The target was a TonB C-terminal domain-containing protein from Betaproteobacteria: MARVQTKRRNPPAAPKSAAAKGAAARAAAEQEETKRREAVLRSIGRQLDEEAARRDAATAAARSPNALPLSLSTARRVRLWGRSDPNAELVEYAEAWARKIQFNTPLEIVRALAKRPHTPPMVTVAIRSDGSVESMSFVVPSGVHEVDAAIRNMVDSQRPYLPFPPALARDFDVIEIRRTWHFSDAVRLH

The starting design was a 65-residue minibinder: MSRKEVIEEMKRLFQEEFGDFLRRYGYSVEAEFDGDTLNVILEDENGSEIEFYFTKKEWKALLER

Here is the predicted structure of the unmutated complex.
């Protein structure tokens, strides 16, 4: 009675699991469809966010020249994708920014995220010359909502960041720092 | 769903998911089929447009559960 009536719903009972395999296949197909839906929505949102940024920048640029001091402009933008650039002061600023996040993230949070299988996300954080965050974009999301939300929280919780040193502030209004985030025994931004 | 219902559901999806953007910048939403592809056109008061082209697989993923 107990052996037969245990209903072999447990996956190890392979010969009588044709229905269980069919259910698993349907569940996998639904999960894939959900991932596809989320990917499409994310792509739309990204494109609209870029248009919003262009619109807001155009509105700011249309202001009176008297009312647009260079330190408040977003027109002079530099991208630092990764850790290397000929501008040593740009690299040093971005390394200090990354170290602040890496140093101040509690280890139990890092370990919890490392245990969640995910794609290492590639994230762009745009920082204004006063150290405030202009925007954050997941160029490659992790595929796990909890991981992406934790990254947003890590960036937000460390505000305000250092203002640009004079040499950078002279040349740039915004630095766009793009790094891939890795969680293991520490968080590392590459 | 009929094609008319797909168009209306896609418009509702955009209002639901991106309504803050549409309202902030004054975009209207239109949708139309080109073959099996569903085109969504956002147009502001100045005639500036943003267009999305959804394959059959994509718009089904968005609208059918």
């Amino acid at each position: 009675m107990a052996r037969v009536q245990t209903k072999r719903r447990n996956p190890p009972a392979a010969p009588k699991s044709a229905a269980a395999k069919g259910a698993a296949a349907r569940a996998a197909a639904e999960q894939e469809e959900t991932k596809r839906r989320e990917a499409v929505l994310r792509s739309i949102g990204r494109q609209l966010d870029e248009e919003a940024a262009r619109r807001d920048a155009a509105t700011a640029a249309a202001r009176s020249p008297n009312a647009l001091p260079l330190s408040l402009s977003t027109a002079r933008r530099v991208r630092l994708w990764g850790r290397s650039d000929p501008n040593a002061e740009l690299v040093e600023y971005a390394e200090a920014w990354a170290r602040k996040i890496q140093f101040n993230t509690p280890l139990e949070i890092v370990r919890a995220l490392a245990k969640r299988p995910h794609t290492p996300p590639m994230v762009t954080v745009a920082i204004r010359s006063d150290g405030s965050v202009e925007s954050m974009s997941f160029v490659v999301p992790s595929g796990v909502h909890e991981v992406d939300a934790a990254i947003r929280n890590m960036v937000d919780s460390q505000r305000p960041y250092l203002p640009f040193p004079p040499a950078l502030a002279r040349d740039f209004d915004v630095i766009e720092i793009r790094r891939t985030w890795h969680f293991s025994d520490a968080v590392r931004l590459h | 769903m009929s094609r008319k219902e797909v168009i209306e559901e896609m418009k509702r999806l955009f209002q639901e998911e991106f309504g803050d953007f549409l309202r902030r910048y004054g975009y209207s939403v239109e949708a139309e089929f080109d073959g099996d592809t569903l085109n969504v056109i956002l147009e502001d008061e100045n005639g500036s447009e943003i267009e999305f082209y959804f394959t059959k697989k994509e718009w089904k993923a968005l609208l059918e559960r």

The site centered on a target helix, where Val40, Leu41, Ile44 and Leu48 formed a hydrophobic stripe between Arg36 and Arg37 at one end and Arg55 and Asp56 at the other. The binder covered the stripe mainly with phenylalanines and met the latter pair with Arg24, Tyr25, Tyr27 and Asp44. All structures and effects on binding were computed, and none was tested experimentally.

## Candidate 1: R23K

Taken alone, R23K was predicted to bind about as tightly as the starting design. Neither arginine nor lysine made a steady target contact from this spot in the binder's first helix, and the swap preserved the positive charge. The starting design remained the running best.

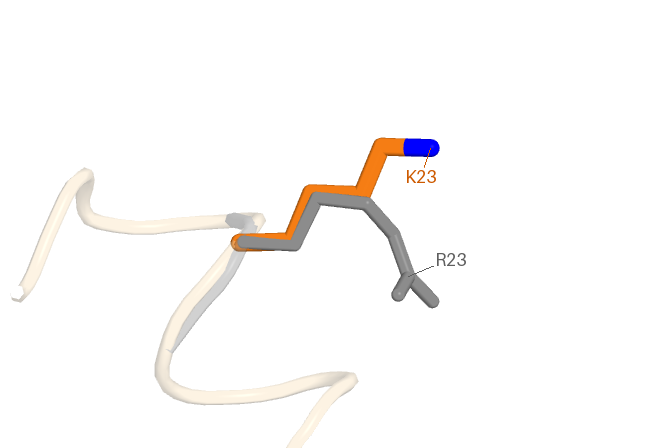
R23K is shown with the old side chain gray and the new one orange, with no target residue (blue in other close-ups) near enough to draw. Here and below, any dashes link polar atoms that lie close in one sampled model; the text counts only contacts that most of the models share.

## Candidate 2: Y25V and Y27D

With Y25V and Y27D, predicted affinity fell far below the running best, and both were discarded. Binder Tyr25 had packed against target Ala52 and Arg55 and hydrogen-bonded to Asp56, while binder Tyr27 had both leaned on and hydrogen-bonded to Arg55. The candidate could not be placed reliably. The shorter side chains probably lacked the tyrosines' reach, though their effects could not be separated.

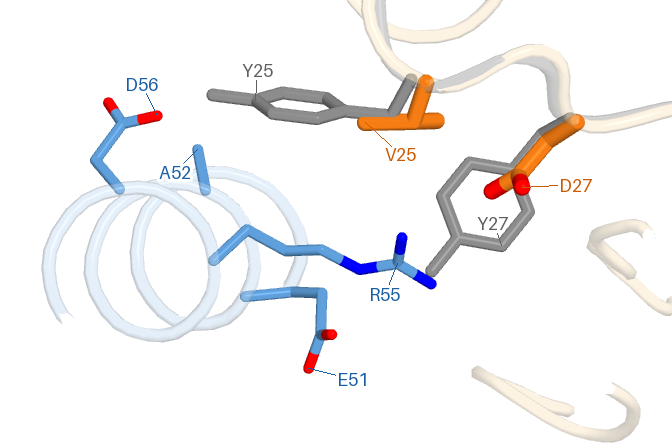
Y25V and Y27D are overlaid on the earlier pose beside target Glu51, Ala52, Arg55 and Asp56.

## Candidate 3: E64S

E64S likely made a tighter binder, according to the prediction. In the binder's second helix, Glu64 had lacked a steady partner, whereas serine grazed target Glu33 and Arg37, and binder Ala61 gained packing against Arg37. Removing a negative charge near Glu33 may have let the helix settle closer. This candidate became the running best.

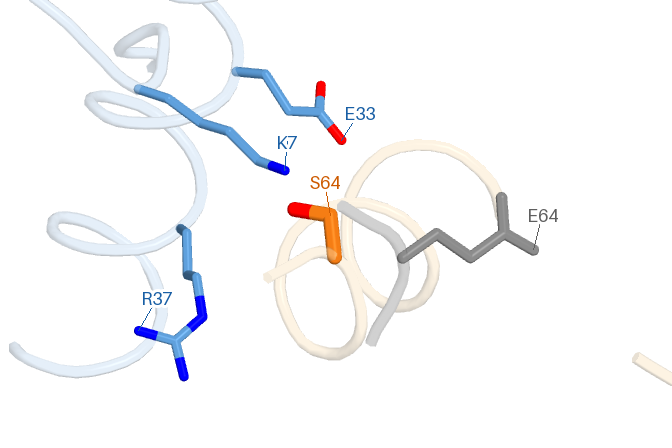
E64S appears with target Lys7, Glu33 and Arg37.

## Candidate 4: Y53F and E58I

Modeled binding after Y53F and E58I was stronger, and the pose shifted. In the binder's third strand, Tyr53 had touched target Val133, Ser135 and Met136 and made backbone hydrogen bonds with Arg128 and Glu134; phenylalanine held no steady contact. In the second helix, Glu58 had packed against target Val40 and formed a salt bridge with Arg128; isoleucine lay against Arg36 and Val40.

Binder Phe54 and Ala61 lost their respective contacts with target Val40 and Arg37. A nonpolar residue beside Val40 may have suited the stripe, but neither mutation could be credited alone. Both were carried forward.

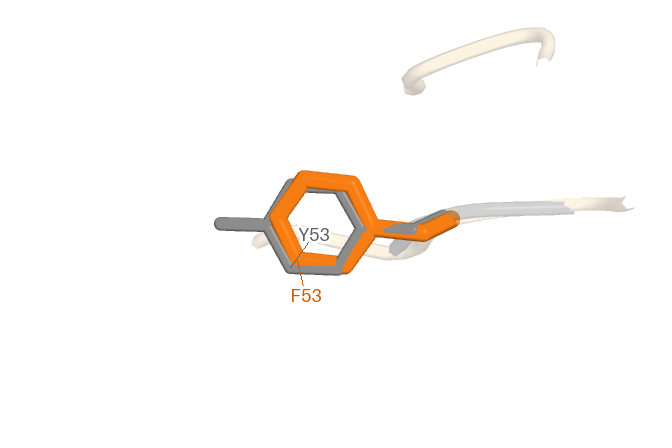
Y53F is shown in the new pose, with no target residue near enough to draw.

## Candidate 5: F18L

There was reason to expect that F18L made binding much weaker, so it was dropped. From the binder's first helix, Phe18 had spanned target Leu41, Ile44, Gly45 and Leu48. Leucine yielded no dependable pose. Glycine leaves a hollow on a helix surface, which a broad ring plausibly filled better than a smaller, branched side chain.

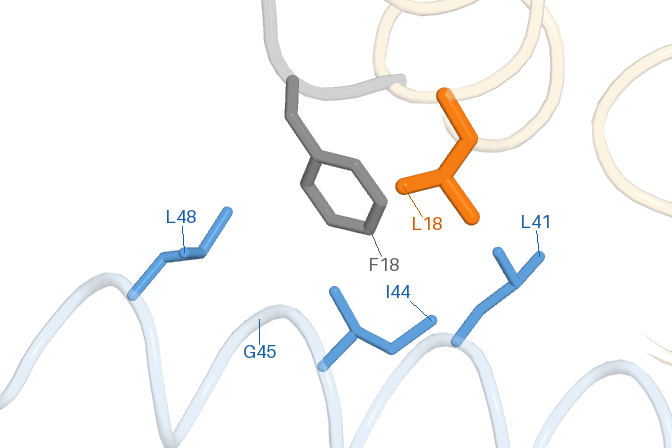
F18L is overlaid on the earlier pose with target Leu41, Ile44, Gly45 and Leu48.

## Candidate 6: F18N and Y25Q

Taken together, F18N and Y25Q were predicted to bind far less tightly than the running best. The binder's placement became uncertain. Asparagine put a small polar group where Phe18 had covered the target's hydrophobic stripe, and glutamine removed the ring that had met target Ala52 and Arg55. Either could have been costly, and neither was kept.

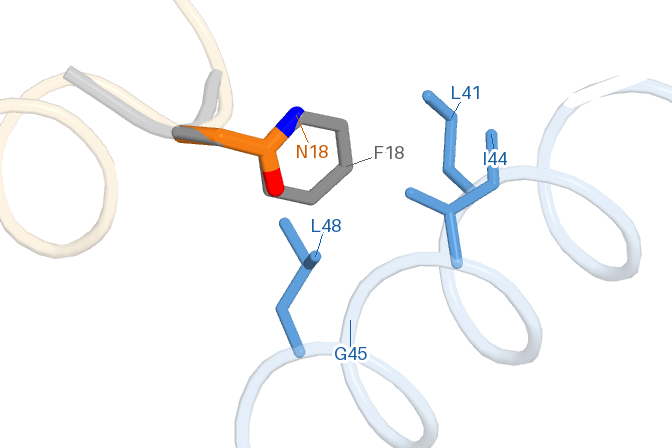
F18N is overlaid on the earlier pose with target Leu41, Ile44, Gly45 and Leu48.

## Candidate 7: Y25L and S64K

With Y25L and S64K, computed affinity was greatly diminished, and the pair was set aside. No trustworthy pose emerged. Leucine could not reproduce binder Tyr25's hydrogen bond to target Asp56, while lysine added length and positive charge where Ser64 had brushed target Glu33 and Arg37. The share owed to each mutation remained unknown.

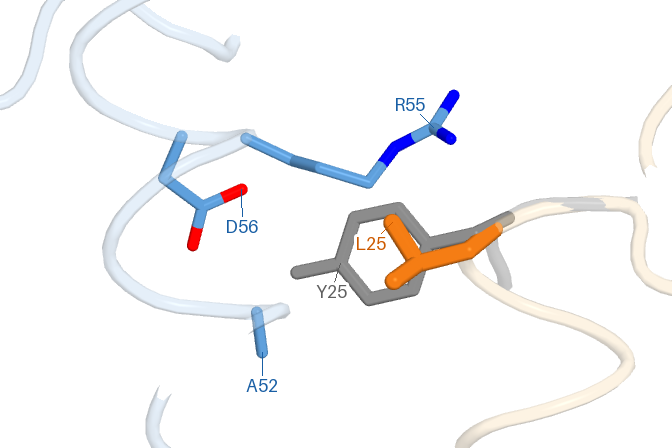
Y25L is overlaid on the earlier pose beside target Ala52, Arg55 and Asp56.

## Candidate 8: L13W

L13W was predicted to make a far tighter binder than the running best. In the first helix, Leu13 had only skimmed target Arg37 and Leu41. Tryptophan packed against Leu41 and Ile44, suggesting that its larger ring reached hydrophobic surface that leucine could not.

The pose also shifted, bringing new contacts with the target's strands. Binder Glu51 formed salt bridges with target Arg79 and Arg178, and binder Phe53 met target Trp81. These gains may have helped offset the packing lost between binder Ile50 and target Glu51, and between binder Leu62 and target Leu41. L13W joined the running best.

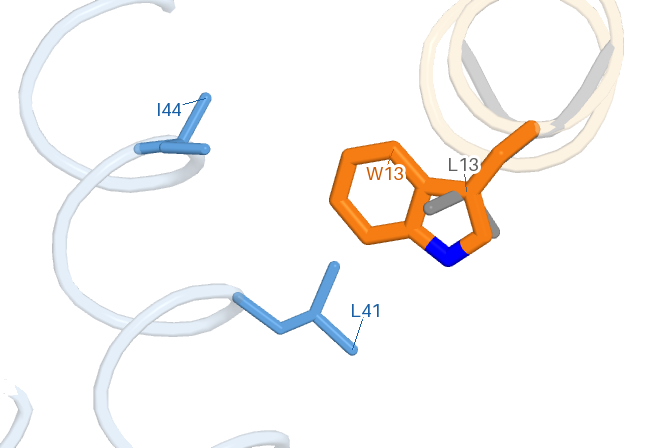
L13W appears with target Leu41 and Ile44.

## Candidate 9: F21G and Y27A

Predicted binding after F21G and Y27A was much weaker, and neither was retained. Binder Phe21 had covered target Leu48, Glu51 and Ala52, while Tyr27, in a binder loop, had held target Arg55. Without the two rings, no reliable pose was found. Lost packing was a plausible cause, and glycine may also have destabilized the first helix.

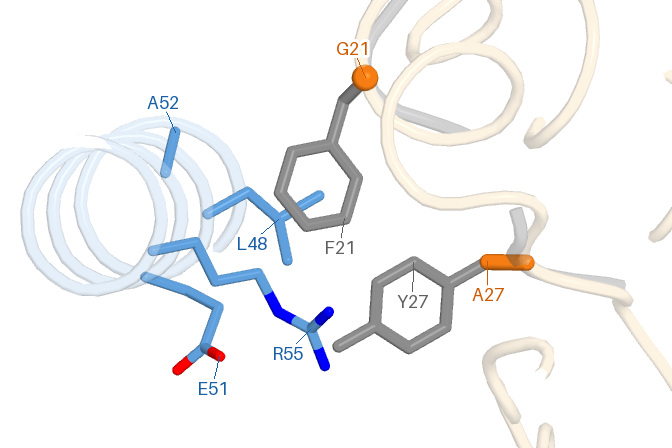
F21G and Y27A are overlaid on the earlier pose with target Leu48, Glu51, Ala52 and Arg55.

## Candidate 10: L42V

L42V was expected to weaken binding greatly and was rejected. Leu42, in the binder's second strand, had made only glancing contact with target Leu48, and the valine candidate could not be positioned with confidence. So slight a contact did not explain the loss; perhaps leucine supported the binder's own core.

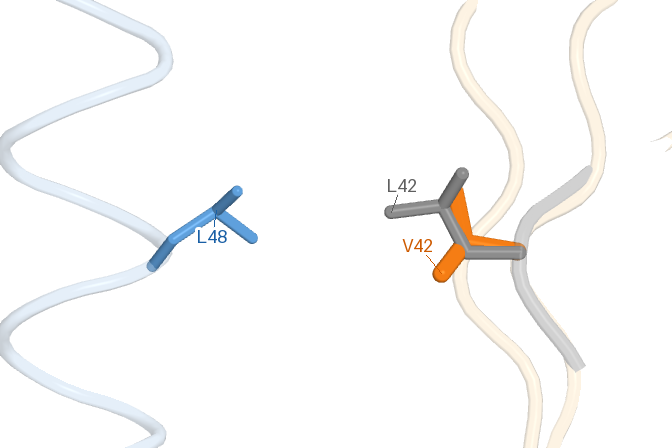
L42V is overlaid on the earlier pose near target Leu48.

## Candidate 11: D44N

On its own, D44N was predicted to bind far less tightly than the running best. Asp44, also in the binder's second strand, had formed a salt bridge with target Arg55. Asparagine, similar in size but neutral, gave no dependable pose, suggesting that the charge mattered. Asp44 stayed.

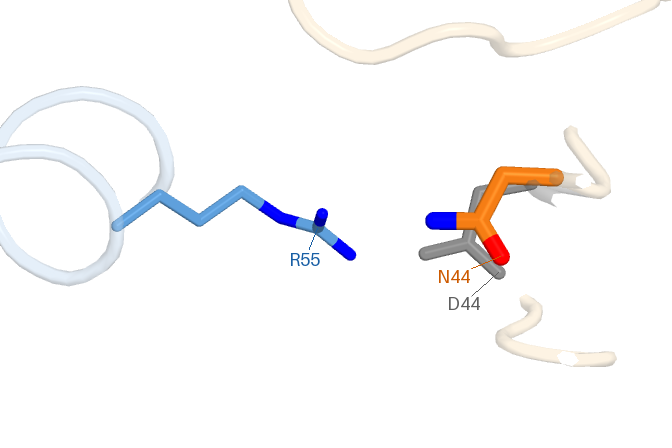
D44N is overlaid on the earlier pose beside target Arg55.

## Candidate 12: E17W and Y27W

With E17W and Y27W, modeled affinity dropped sharply, and both were discarded. In the binder's first helix, Trp17 kept glutamate's contact with target Leu41 and added Ser84. Binder Trp27 lay against target Leu48, Glu51 and Ala52, giving up tyrosine's packing and hydrogen bond with Arg55.

The pose shifted, nearby packing rearranged, and binder Arg24 lost its salt bridge to target Asp56. The added bulk may have cost more in polar contacts than it returned, though neither mutation was tried alone.

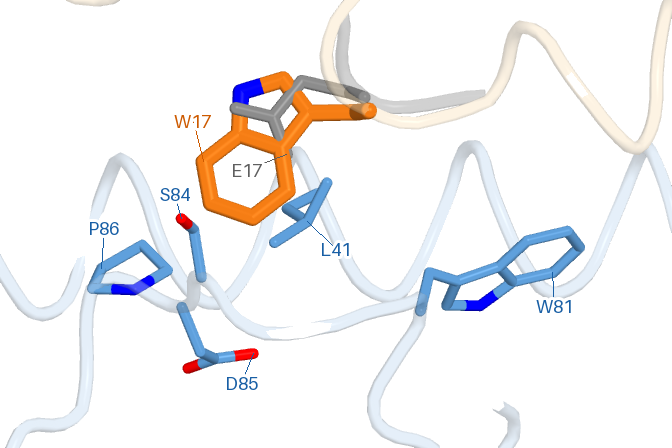
E17W appears with target Leu41, Trp81, Ser84, Asp85 and Pro86.

## Candidate 13: F21I

F21I left the binder neither tighter nor looser in the prediction. Binder Phe21 had touched target Leu48, Glu51 and Ala52, whereas isoleucine reached only Leu48. Binder Tyr27 and Ile50 also lost packing against target Arg55 and Leu48, respectively. A hydrophobic contact with Leu48 may have been enough at position 21. The running best kept phenylalanine.

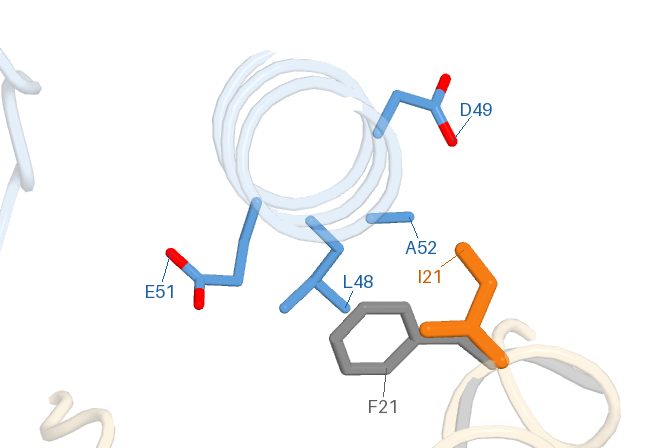
F21I appears with target Leu48, Asp49, Glu51 and Ala52.

## Candidate 14: F53Y

Computed binding after F53Y, which restored the binder's original residue, was about the same. Both rings rested against target Trp81, Val139 and Val140, and both residues made a backbone hydrogen bond with Val139. The hydroxyl seemed to matter little in this pose, and Phe53 stayed.

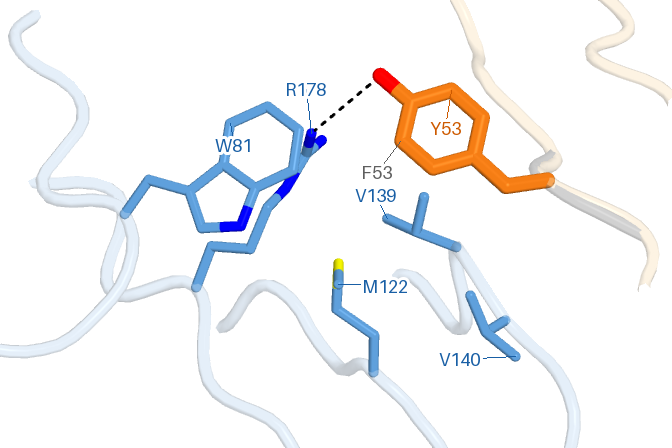
F53Y appears with target Trp81, Met122, Val139, Val140 and Arg178.

## Candidate 15: F53M and A61Q

There was reason to expect much weaker binding from F53M and A61Q, and neither was adopted. Binder Met53 kept the packing and backbone hydrogen bond with target Val139 but lost Trp81 and Val140. In the second helix, Ala61 had touched target Arg36 and Arg37; glutamine met Glu33 and Arg36 and hydrogen-bonded to the latter. Losing the ring's packing was a plausible cause, but a cost from glutamine could not be excluded.

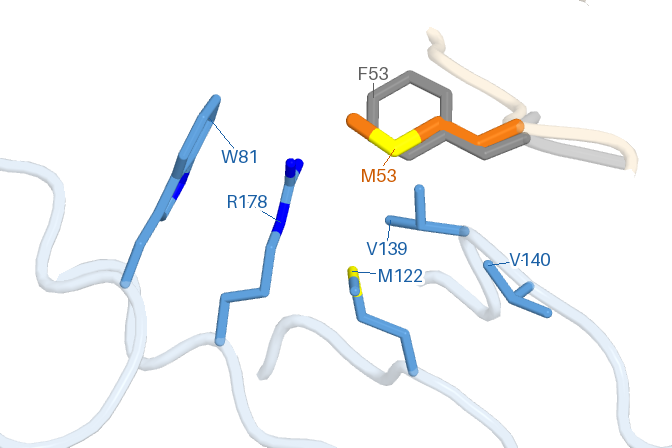
F53M appears with target Trp81, Met122, Val139, Val140 and Arg178.

## The final design and what the predictions favored

The best design overall carried L13W, Y53F, E58I and E64S and was predicted to bind far better than the start: MSRKEVIEEMKRWFQEEFGDFLRRYGYSVEAEFDGDTLNVILEDENGSEIEFFFTKKIWKALLSR

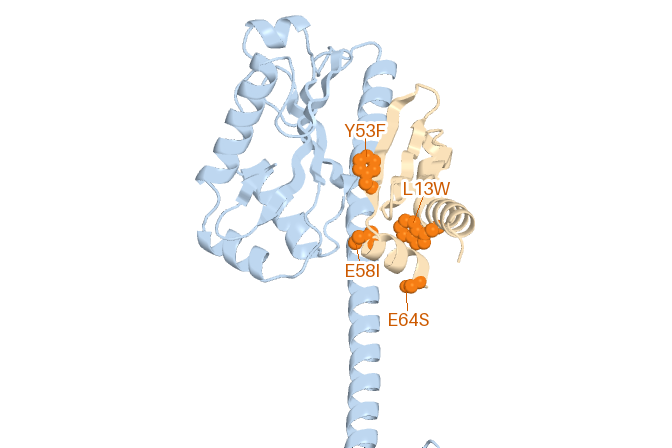
The final complex is shown with the target pale blue, the binder pale orange and the mutated side chains as orange spheres.

The predictions favored large aromatic side chains over the target's hydrophobic stripe, especially binder Trp13 and Phe18, where leucine did far worse. Position 21 tolerated isoleucine. Around target Arg55 and Asp56, they favored a negative charge at binder position 44, alongside Arg24, Tyr25 and Tyr27, although Arg24 was never varied and the tyrosines were changed only in double mutants.

At the helix's other end, the favored binder had a small, neutral residue at 64 and isoleucine at 58, the latter introduced only as part of a pair. Against the target's strands, binder Glu51 supplied salt bridges, and either phenylalanine or tyrosine served at 53. The predictions argued against shrinking binder Phe18 or Leu42 and against neutralizing Asp44, and, less conclusively, against removing the ring at 53 or replacing the tyrosines that held target Arg55 and Asp56.